# Fitting a nanobody to 5-hydroxyisourate hydrolase

A surface that mixes greasy and polar groups poses an awkward problem: covering the hydrocarbon is favorable, but any polar atom cut off from water along the way needs a new partner. This site on bacterial 5-hydroxyisourate hydrolase had that mixture, with leucines, valine and prolines lying among histidines, charged residues and exposed loop backbone.

Target sequence: MGLSTHILDLVTGMPAKGVKVSLSIDGEPAGESVTNDDGRCTDLLGARPLKAGVYRLVFHAGDYLGRSDEPPFFDVIPIDFTVTDTERHYHVPLLLSPFGYSTYRGS

Starting nanobody sequence: QVQLQESGGGLVQAGGSLRLSCAASERISNGLTVGWFRQGPGKEREFAAAIEWSNGYTYYADSVKGRFTISRDNDKNTVYLQMNSLKPDDTAVYYCAAITLEGIIRDSGRNYFKYWGQGTQVTVSS

A model of the two together, with the target as the first chain:
Amino acid sequence: MGLSTHILDLVTGMPAKGVKVSLSIDGEPAGESVTNDDGRCTDLLGARPLKAGVYRLVFHAGDYLGRSDEPPFFDVIPIDFTVTDTERHYHVPLLLSPFGYSTYRGS
Amino acid sequence: QVQLQESGGGLVQAGGSLRLSCAASERISNGLTVGWFRQGPGKEREFAAAIEWSNGYTYYADSVKGRFTISRDNDKNTVYLQMNSLKPDDTAVYYCAAITLEGIIRDSGRNYFKYWGQGTQVTVSS
């Protein structure tokens, strides 16, 4: 279990469930998942070990954010990061609001 | 840990105004969202308004939109709720609450408004 994410809705204070998250590694599709009731995807790699490379997570946030009368400002949110140490876990959460987001490498 | 203290509640005639204050015990440098919630007699607690600390964007429940304004004063570590055109249905205990980065990191729970004030009563008479 080498890669995880967590989406937190900064307006409601609740996890963002039901958001599709896709993963590619060095440009090749590697996985897809949907955030659970806790706003998490911990199975993007499944049983596969981490390998070094450029990873891209794409958060498909548009349907989640589009609960108002207007189209959402954000639709897809791509985050690229480099994996070099394959012996550690990478946690890459998304703090999400309608007009801003943040990500960081968690511990 | 942040501690929150509400003030400014009271009795007001319908159509009147009140301004609530929420003072934080320490700088909200780790604060992400500060919000106001309310709980009327025999009702569940409900969202009223929120402000994101970093960018100042504000959010309102439909029931208060256009009548309530949330704002902040960074220098005083304080968030305000200006309530205009008050109606008897606005009668409630009003609570200030915060999402902080520390609270997100420490807790695996589902509600990230982890810090709450004790509440202030607002009563709107006919």

Each round tested one swap on the best design so far, called the reference. All structures and effects on binding described here were inferred by computation, and none was measured. Residues are numbered sequentially along each chain, without an antibody numbering scheme.

## Contacts from the three binding loops

Round 1 changed binder Thr33 to Glu in CDR1 and scored far below the starting design. Threonine had hydrogen-bonded to the backbone of target Leu10, and the glutamate variant could not be placed reliably on the target. A longer, charged side chain probably fitted poorly so close to that backbone.

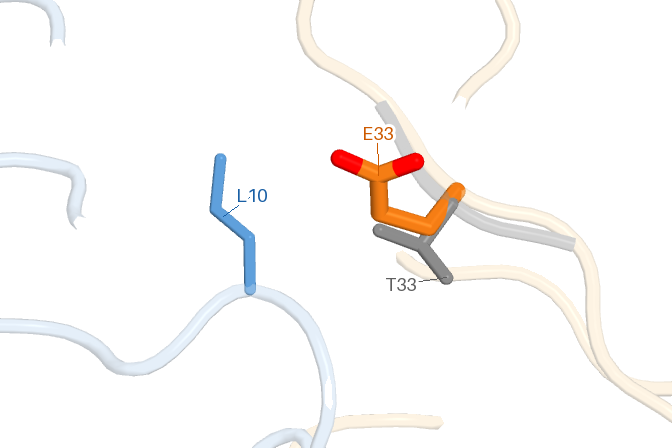
Thr33 to Glu, overlaid on the earlier pose, with the old side chain in gray, the new one in orange and target Leu10 in blue. The close-ups each come from a single predicted structure, whose polar contacts are dashed; only those that persist from model to model count as bonds in the text.

In round 2, binder Tyr112 to Phe in CDR3 was predicted to be neutral and was not kept. Removing the hydroxyl cost a hydrogen bond to target His6. The ring still lay against target His6, Leu8, Gly13 and Met14 and now met Pro15, while the backbone-to-backbone hydrogen bond with Gly13 survived. The hydroxyl appeared dispensable.

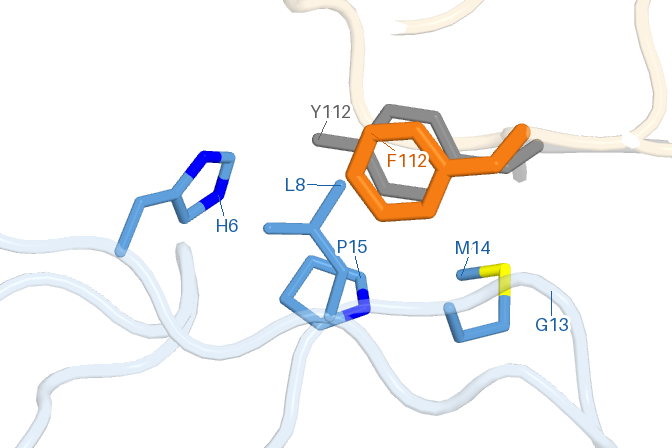
Tyr112 to Phe among target His6, Leu8, Gly13, Met14 and Pro15.

Binder Tyr59 to Asn, in CDR2, scored below the reference in round 3. Tyrosine had rested against target Val11 and Pro98, and no dependable binding arrangement emerged with asparagine. A small polar amide was presumably a poor substitute for a broad ring over these nonpolar residues.

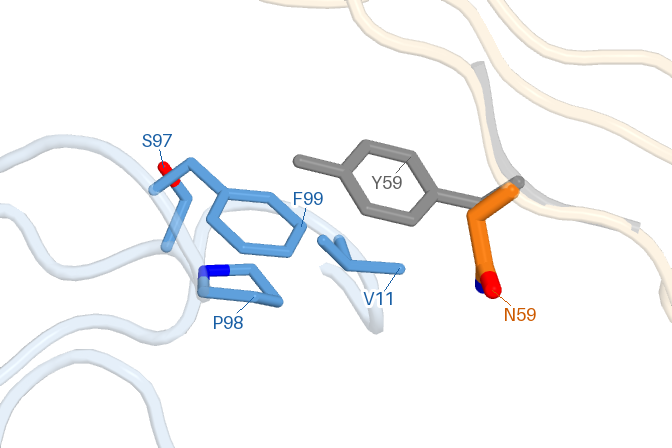
Tyr59 to Asn, overlaid on the earlier pose, near target Val11, Ser97, Pro98 and Phe99.

## CDR3 and the target's polar residues

Round 4 swapped binder Ser108 to Glu, which was predicted to be beneficial and gave a new reference. Serine had made no lasting contact. Glutamate hydrogen-bonded to target His6, His91 and Tyr104, formed a salt bridge with Arg40, and lay against His6, Leu8 and Pro93. Its extra length apparently delivered a carboxylate to a cluster of hydrogen-bond donors.

Nearby, binder Tyr112 gained contact with target Pro15, while binder Arg110 and Asn111 lost touch with target Asp37 and Met14, respectively.

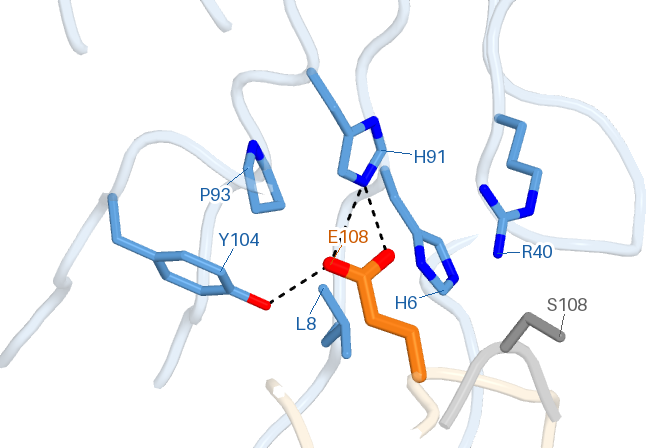
Ser108 to Glu, with the old binder overlaid on the new pose, among target His6, Leu8, Arg40, His91, Pro93 and Tyr104.

Binder Arg110 to Leu, in round 5, was predicted to be deleterious. Leucine still touched target Asp38 but could not replace arginine's salt bridge to it, which suggested that the charge mattered. Binder Glu108 also shifted its contacts, gaining a backbone hydrogen bond with target Arg40 and losing its packing against His6 and Leu8.

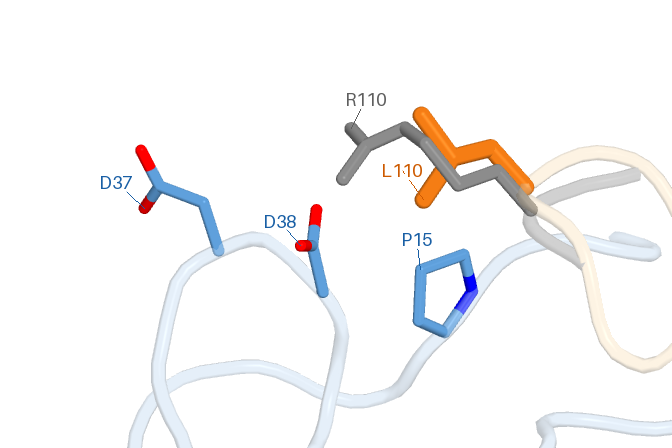
Arg110 to Leu beside target Pro15, Asp37 and Asp38.

Changing binder Glu108 to Gly in round 6 produced a design that scored far below the reference. With no side chain, the position lost its whole polar network. Binder Ile104 also parted from target Leu95, and binder Arg110 stopped packing against target Asp38. The missing carboxylate was the likeliest cause, though glycine may also have loosened the loop.

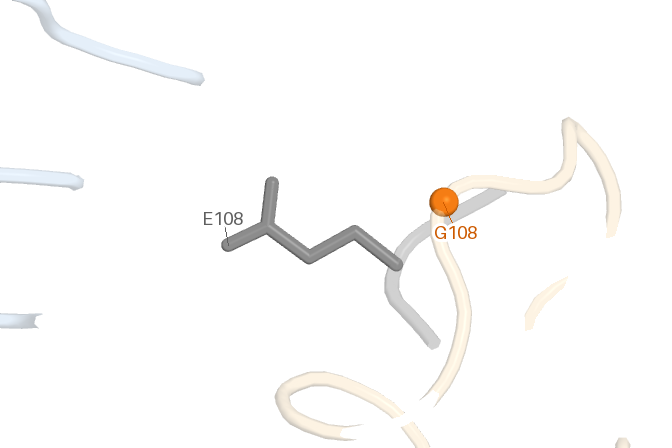
Glu108 to Gly, with the old binder overlaid on the new pose and no target residue near enough to draw.

## Around target Gly13

In round 7, binder Asn111 to Val was predicted to be strongly deleterious. Asparagine had only grazed target Gly13, yet the valine variant yielded no trustworthy model of the complex. So faint a contact did not explain the loss, and an effect on the shape of CDR3 was one possibility.

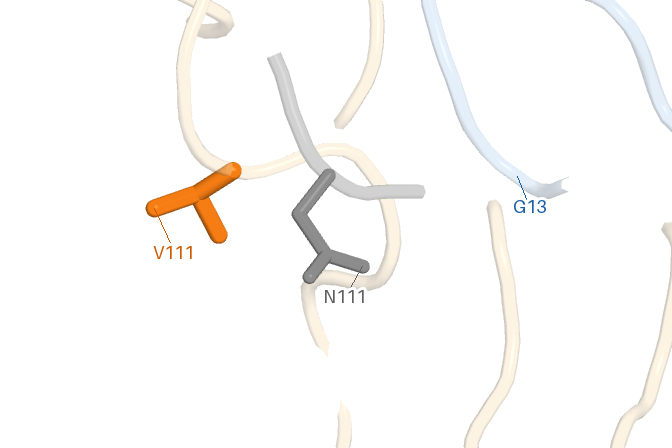
Asn111 to Val next to target Gly13.

Round 8, binder Tyr112 to Met, scored far below the reference. Tyrosine had spanned target His6, Leu8, Gly13, Met14 and Pro15, and with methionine the binder's placement became uncertain. A flexible hydrophobic chain seemed unable to stand in for the flat ring.

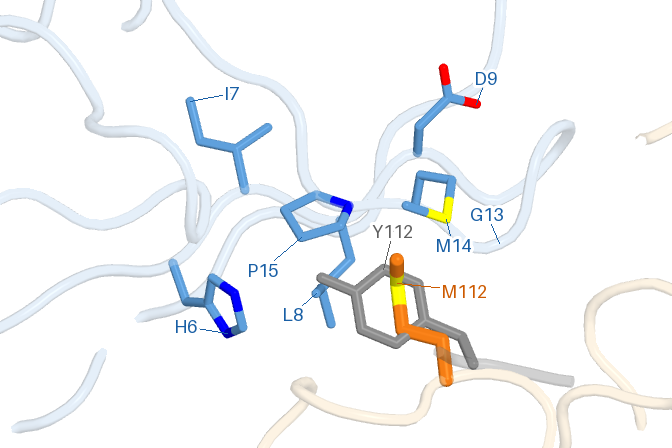
Tyr112 to Met with target His6 through Asp9 and Gly13 through Pro15.

Binder Phe113 to Tyr scored above the reference in round 9 and was carried forward with Glu108. Phenylalanine had leaned on target Gly13. Tyrosine kept that contact, added one with target Thr12 and hydrogen-bonded to the backbone of Val11, although binder Arg110 lost its packing against target Asp38. The added hydroxyl probably helped by satisfying an exposed backbone group while the ring continued to cover the loop.

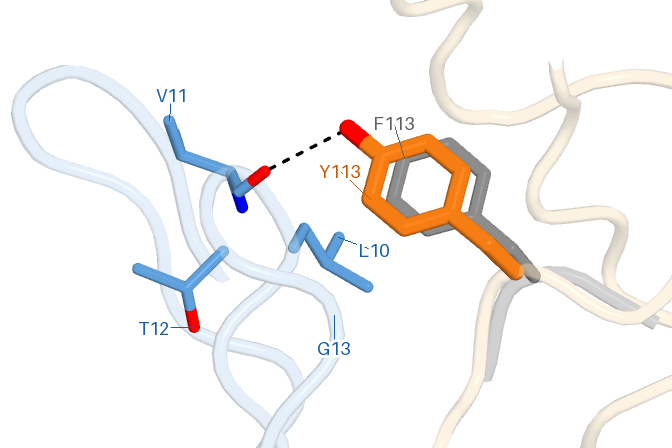
Phe113 to Tyr beside target Leu10, Val11, Thr12 and Gly13.

## Glycines in CDR1 and CDR3

Round 10 changed binder Gly31 to Leu in CDR1, a swap predicted to be beneficial, and it joined the reference. Neither residue contacted the target consistently, so the contacts offered no explanation. Leucine might have restricted the loop's flexibility, but that remained a guess.

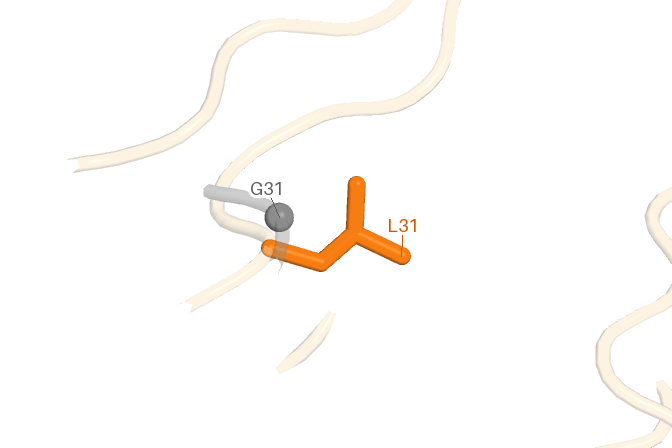
Gly31 to Leu, with no target residue close enough to show.

In round 11, binder Gly109 to Asp scored far below the reference. Glycine had brushed target His6 and Arg40, whereas aspartate found no stable partner, and neighboring binder Glu108 came away from target Leu8. New contacts from binder Arg110 and Asn111 to target Pro15 and Met14 did not compensate. The loop may have needed glycine's backbone freedom, or tolerated another negative charge poorly.

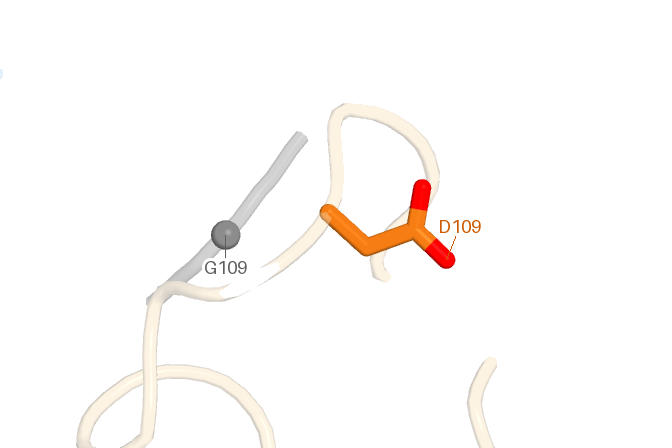
Gly109 to Asp, with no target residue within drawing range.

## Over target Leu8 and Leu10

Round 12 revisited binder Tyr112 to Phe on the updated reference, and the swap was again predicted to be neutral. The hydrogen bond to target His6 disappeared, while the ring's packing and the backbone bond to target Gly13 persisted. Tyrosine stayed, though its hydroxyl had now looked optional in two backgrounds.

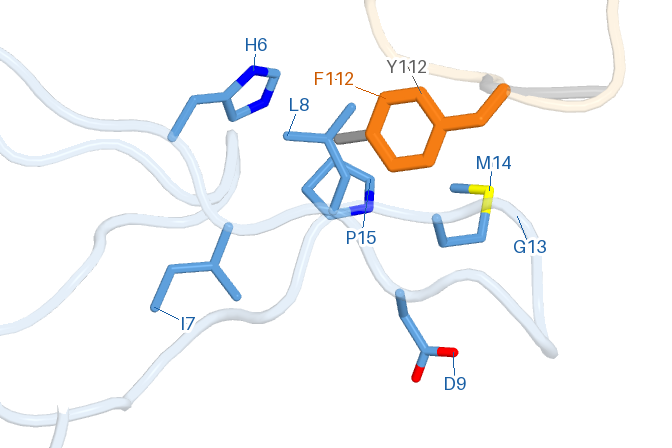
Tyr112 to Phe against target His6 through Asp9 and Gly13 through Pro15.

For binder Thr33 to Pro, in round 13, the predicted effect was strongly deleterious. The hydrogen bond to the backbone of target Leu10 gave way to a glancing contact, and binder Glu108 lost touch with target Leu8. Proline has neither a hydroxyl nor a backbone NH, and it constrains the chain. Together with the glutamate result, this pointed to a need for a small hydrogen-bonding residue.

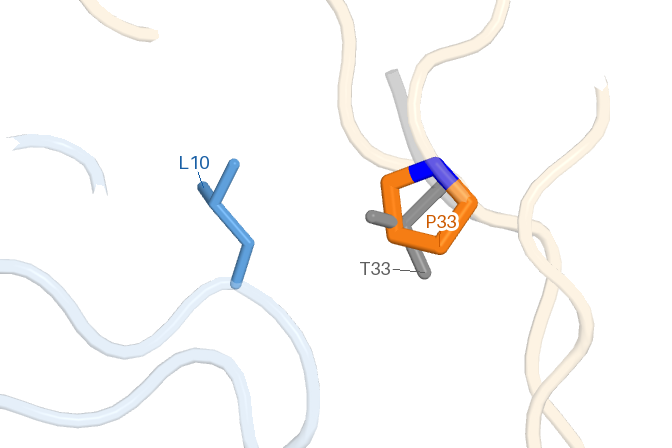
Thr33 to Pro beside target Leu10.

Binder Ile99 to Leu, in CDR3, scored below the reference in round 14. Leucine still met target Leu10, but binder Leu32 no longer did. Binder Ile105 also lost contact with target Tyr104, and binder Glu108 lost its hydrogen bond to target His6. Simply moving the side chain's branch point seemed to disturb the fit of two loops.

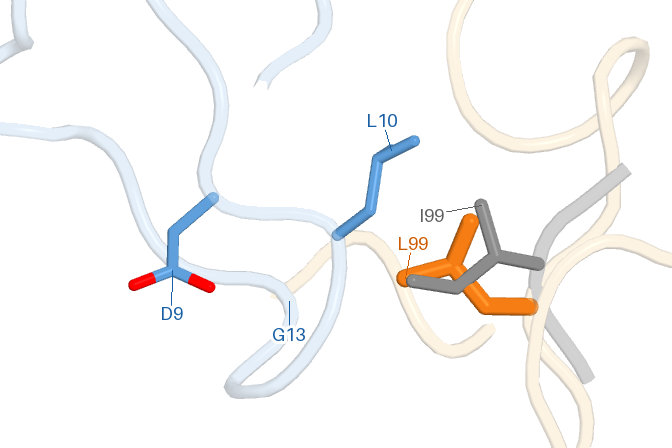
Ile99 to Leu near target Asp9, Leu10 and Gly13.

Round 15 tried binder Ile104 to Trp, which was predicted to be neutral and left the reference unchanged. Tryptophan retained isoleucine's contacts with target Leu8, Leu95 and Tyr104, reached His6 and hydrogen-bonded to Tyr104. Binder Asp107 also gained a salt bridge with target Arg40. However, binder Ile105 separated from target Tyr104, and binder Glu108 lost both its bond to target His6 and its contact with Leu8. The gains and losses plausibly canceled.

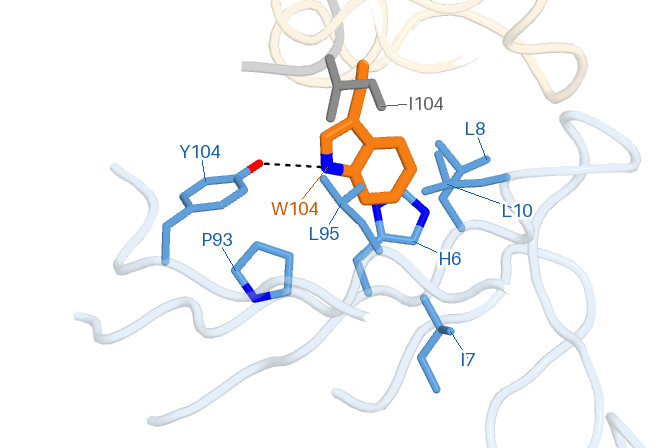
Ile104 to Trp among target His6, Leu8, Leu10, Pro93, Leu95 and Tyr104.

In round 16, binder Ile99 to Val was predicted to be deleterious. One carbon shorter, valine no longer held contact with target Leu10, and neither did binder Leu32. Binder Glu108 also lost its bond to target His6 and its packing on Leu8. Read alongside the leucine variant, this suggested that both the reach and the branching of isoleucine counted.

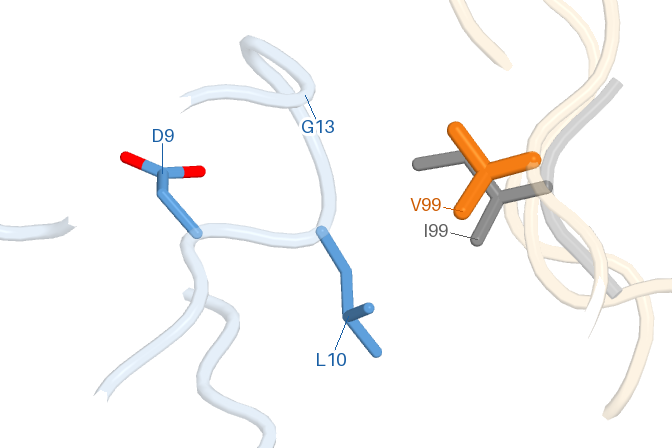
Ile99 to Val near target Asp9, Leu10 and Gly13.

Binder Tyr112 to Asp scored below the reference in round 17. Aspartate preserved the backbone bond to target Gly13 and still touched Leu8 and Gly13, but gave up His6, Met14 and Pro15. Binder Glu108 gained a salt bridge and a backbone hydrogen bond with target Arg40, apparently too little to offset the surface that the ring had covered.

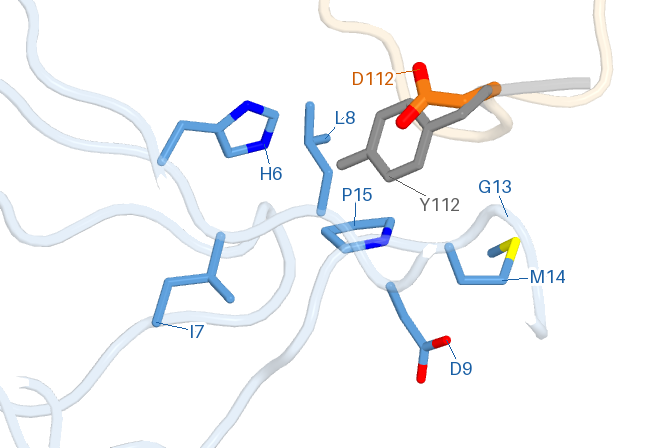
Tyr112 to Asp with target His6 through Asp9 and Gly13 through Pro15.

## The whole interface

The best design came from round 10 and combined Ser108 to Glu, Phe113 to Tyr and Gly31 to Leu. It scored far above the starting nanobody, and its interface was modelled with confidence.

Final nanobody sequence: QVQLQESGGGLVQAGGSLRLSCAASERISNLLTVGWFRQGPGKEREFAAAIEWSNGYTYYADSVKGRFTISRDNDKNTVYLQMNSLKPDDTAVYYCAAITLEGIIRDEGRNYYKYWGQGTQVTVSS

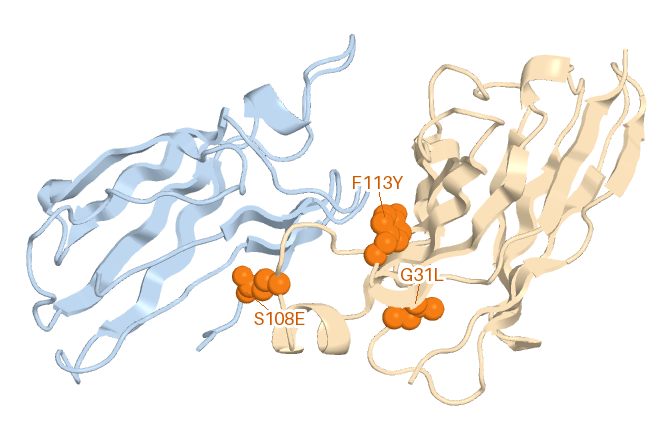
The final complex, with the target in pale blue, the binder in pale orange and the side chains that differ from the start as orange spheres.

On the polar side of this site, the predictions favored glutamate at binder position 108, reaching target His6, His91 and Tyr104. Those hydrogen bonds remained in the final model, whereas the salt bridge to Arg40 did not. They also favored binder Arg110 opposite target Asp38, and the hydroxyl-bearing binder residues Thr33 and Tyr113 against the backbone of target Leu10 and Val11.

For the nonpolar side, the predictions favored an aromatic ring, Tyr or Phe, at binder position 112, binder Tyr59 over target Val11 and Pro98, and binder Ile99 against target Leu10. Binder position 104 accepted either Ile or Trp. Away from the main contacts, the preferred binder residues were Leu31, Gly109 and Asn111.

The swaps to avoid, by these predictions, were those that removed the rings at binder positions 59 and 112, erased the charges at 108 and 110, replaced Thr33 or reshaped Ile99. Binder Gly109 and Asn111 also called for caution, since changing either carried a large predicted cost even though they scarcely met the target.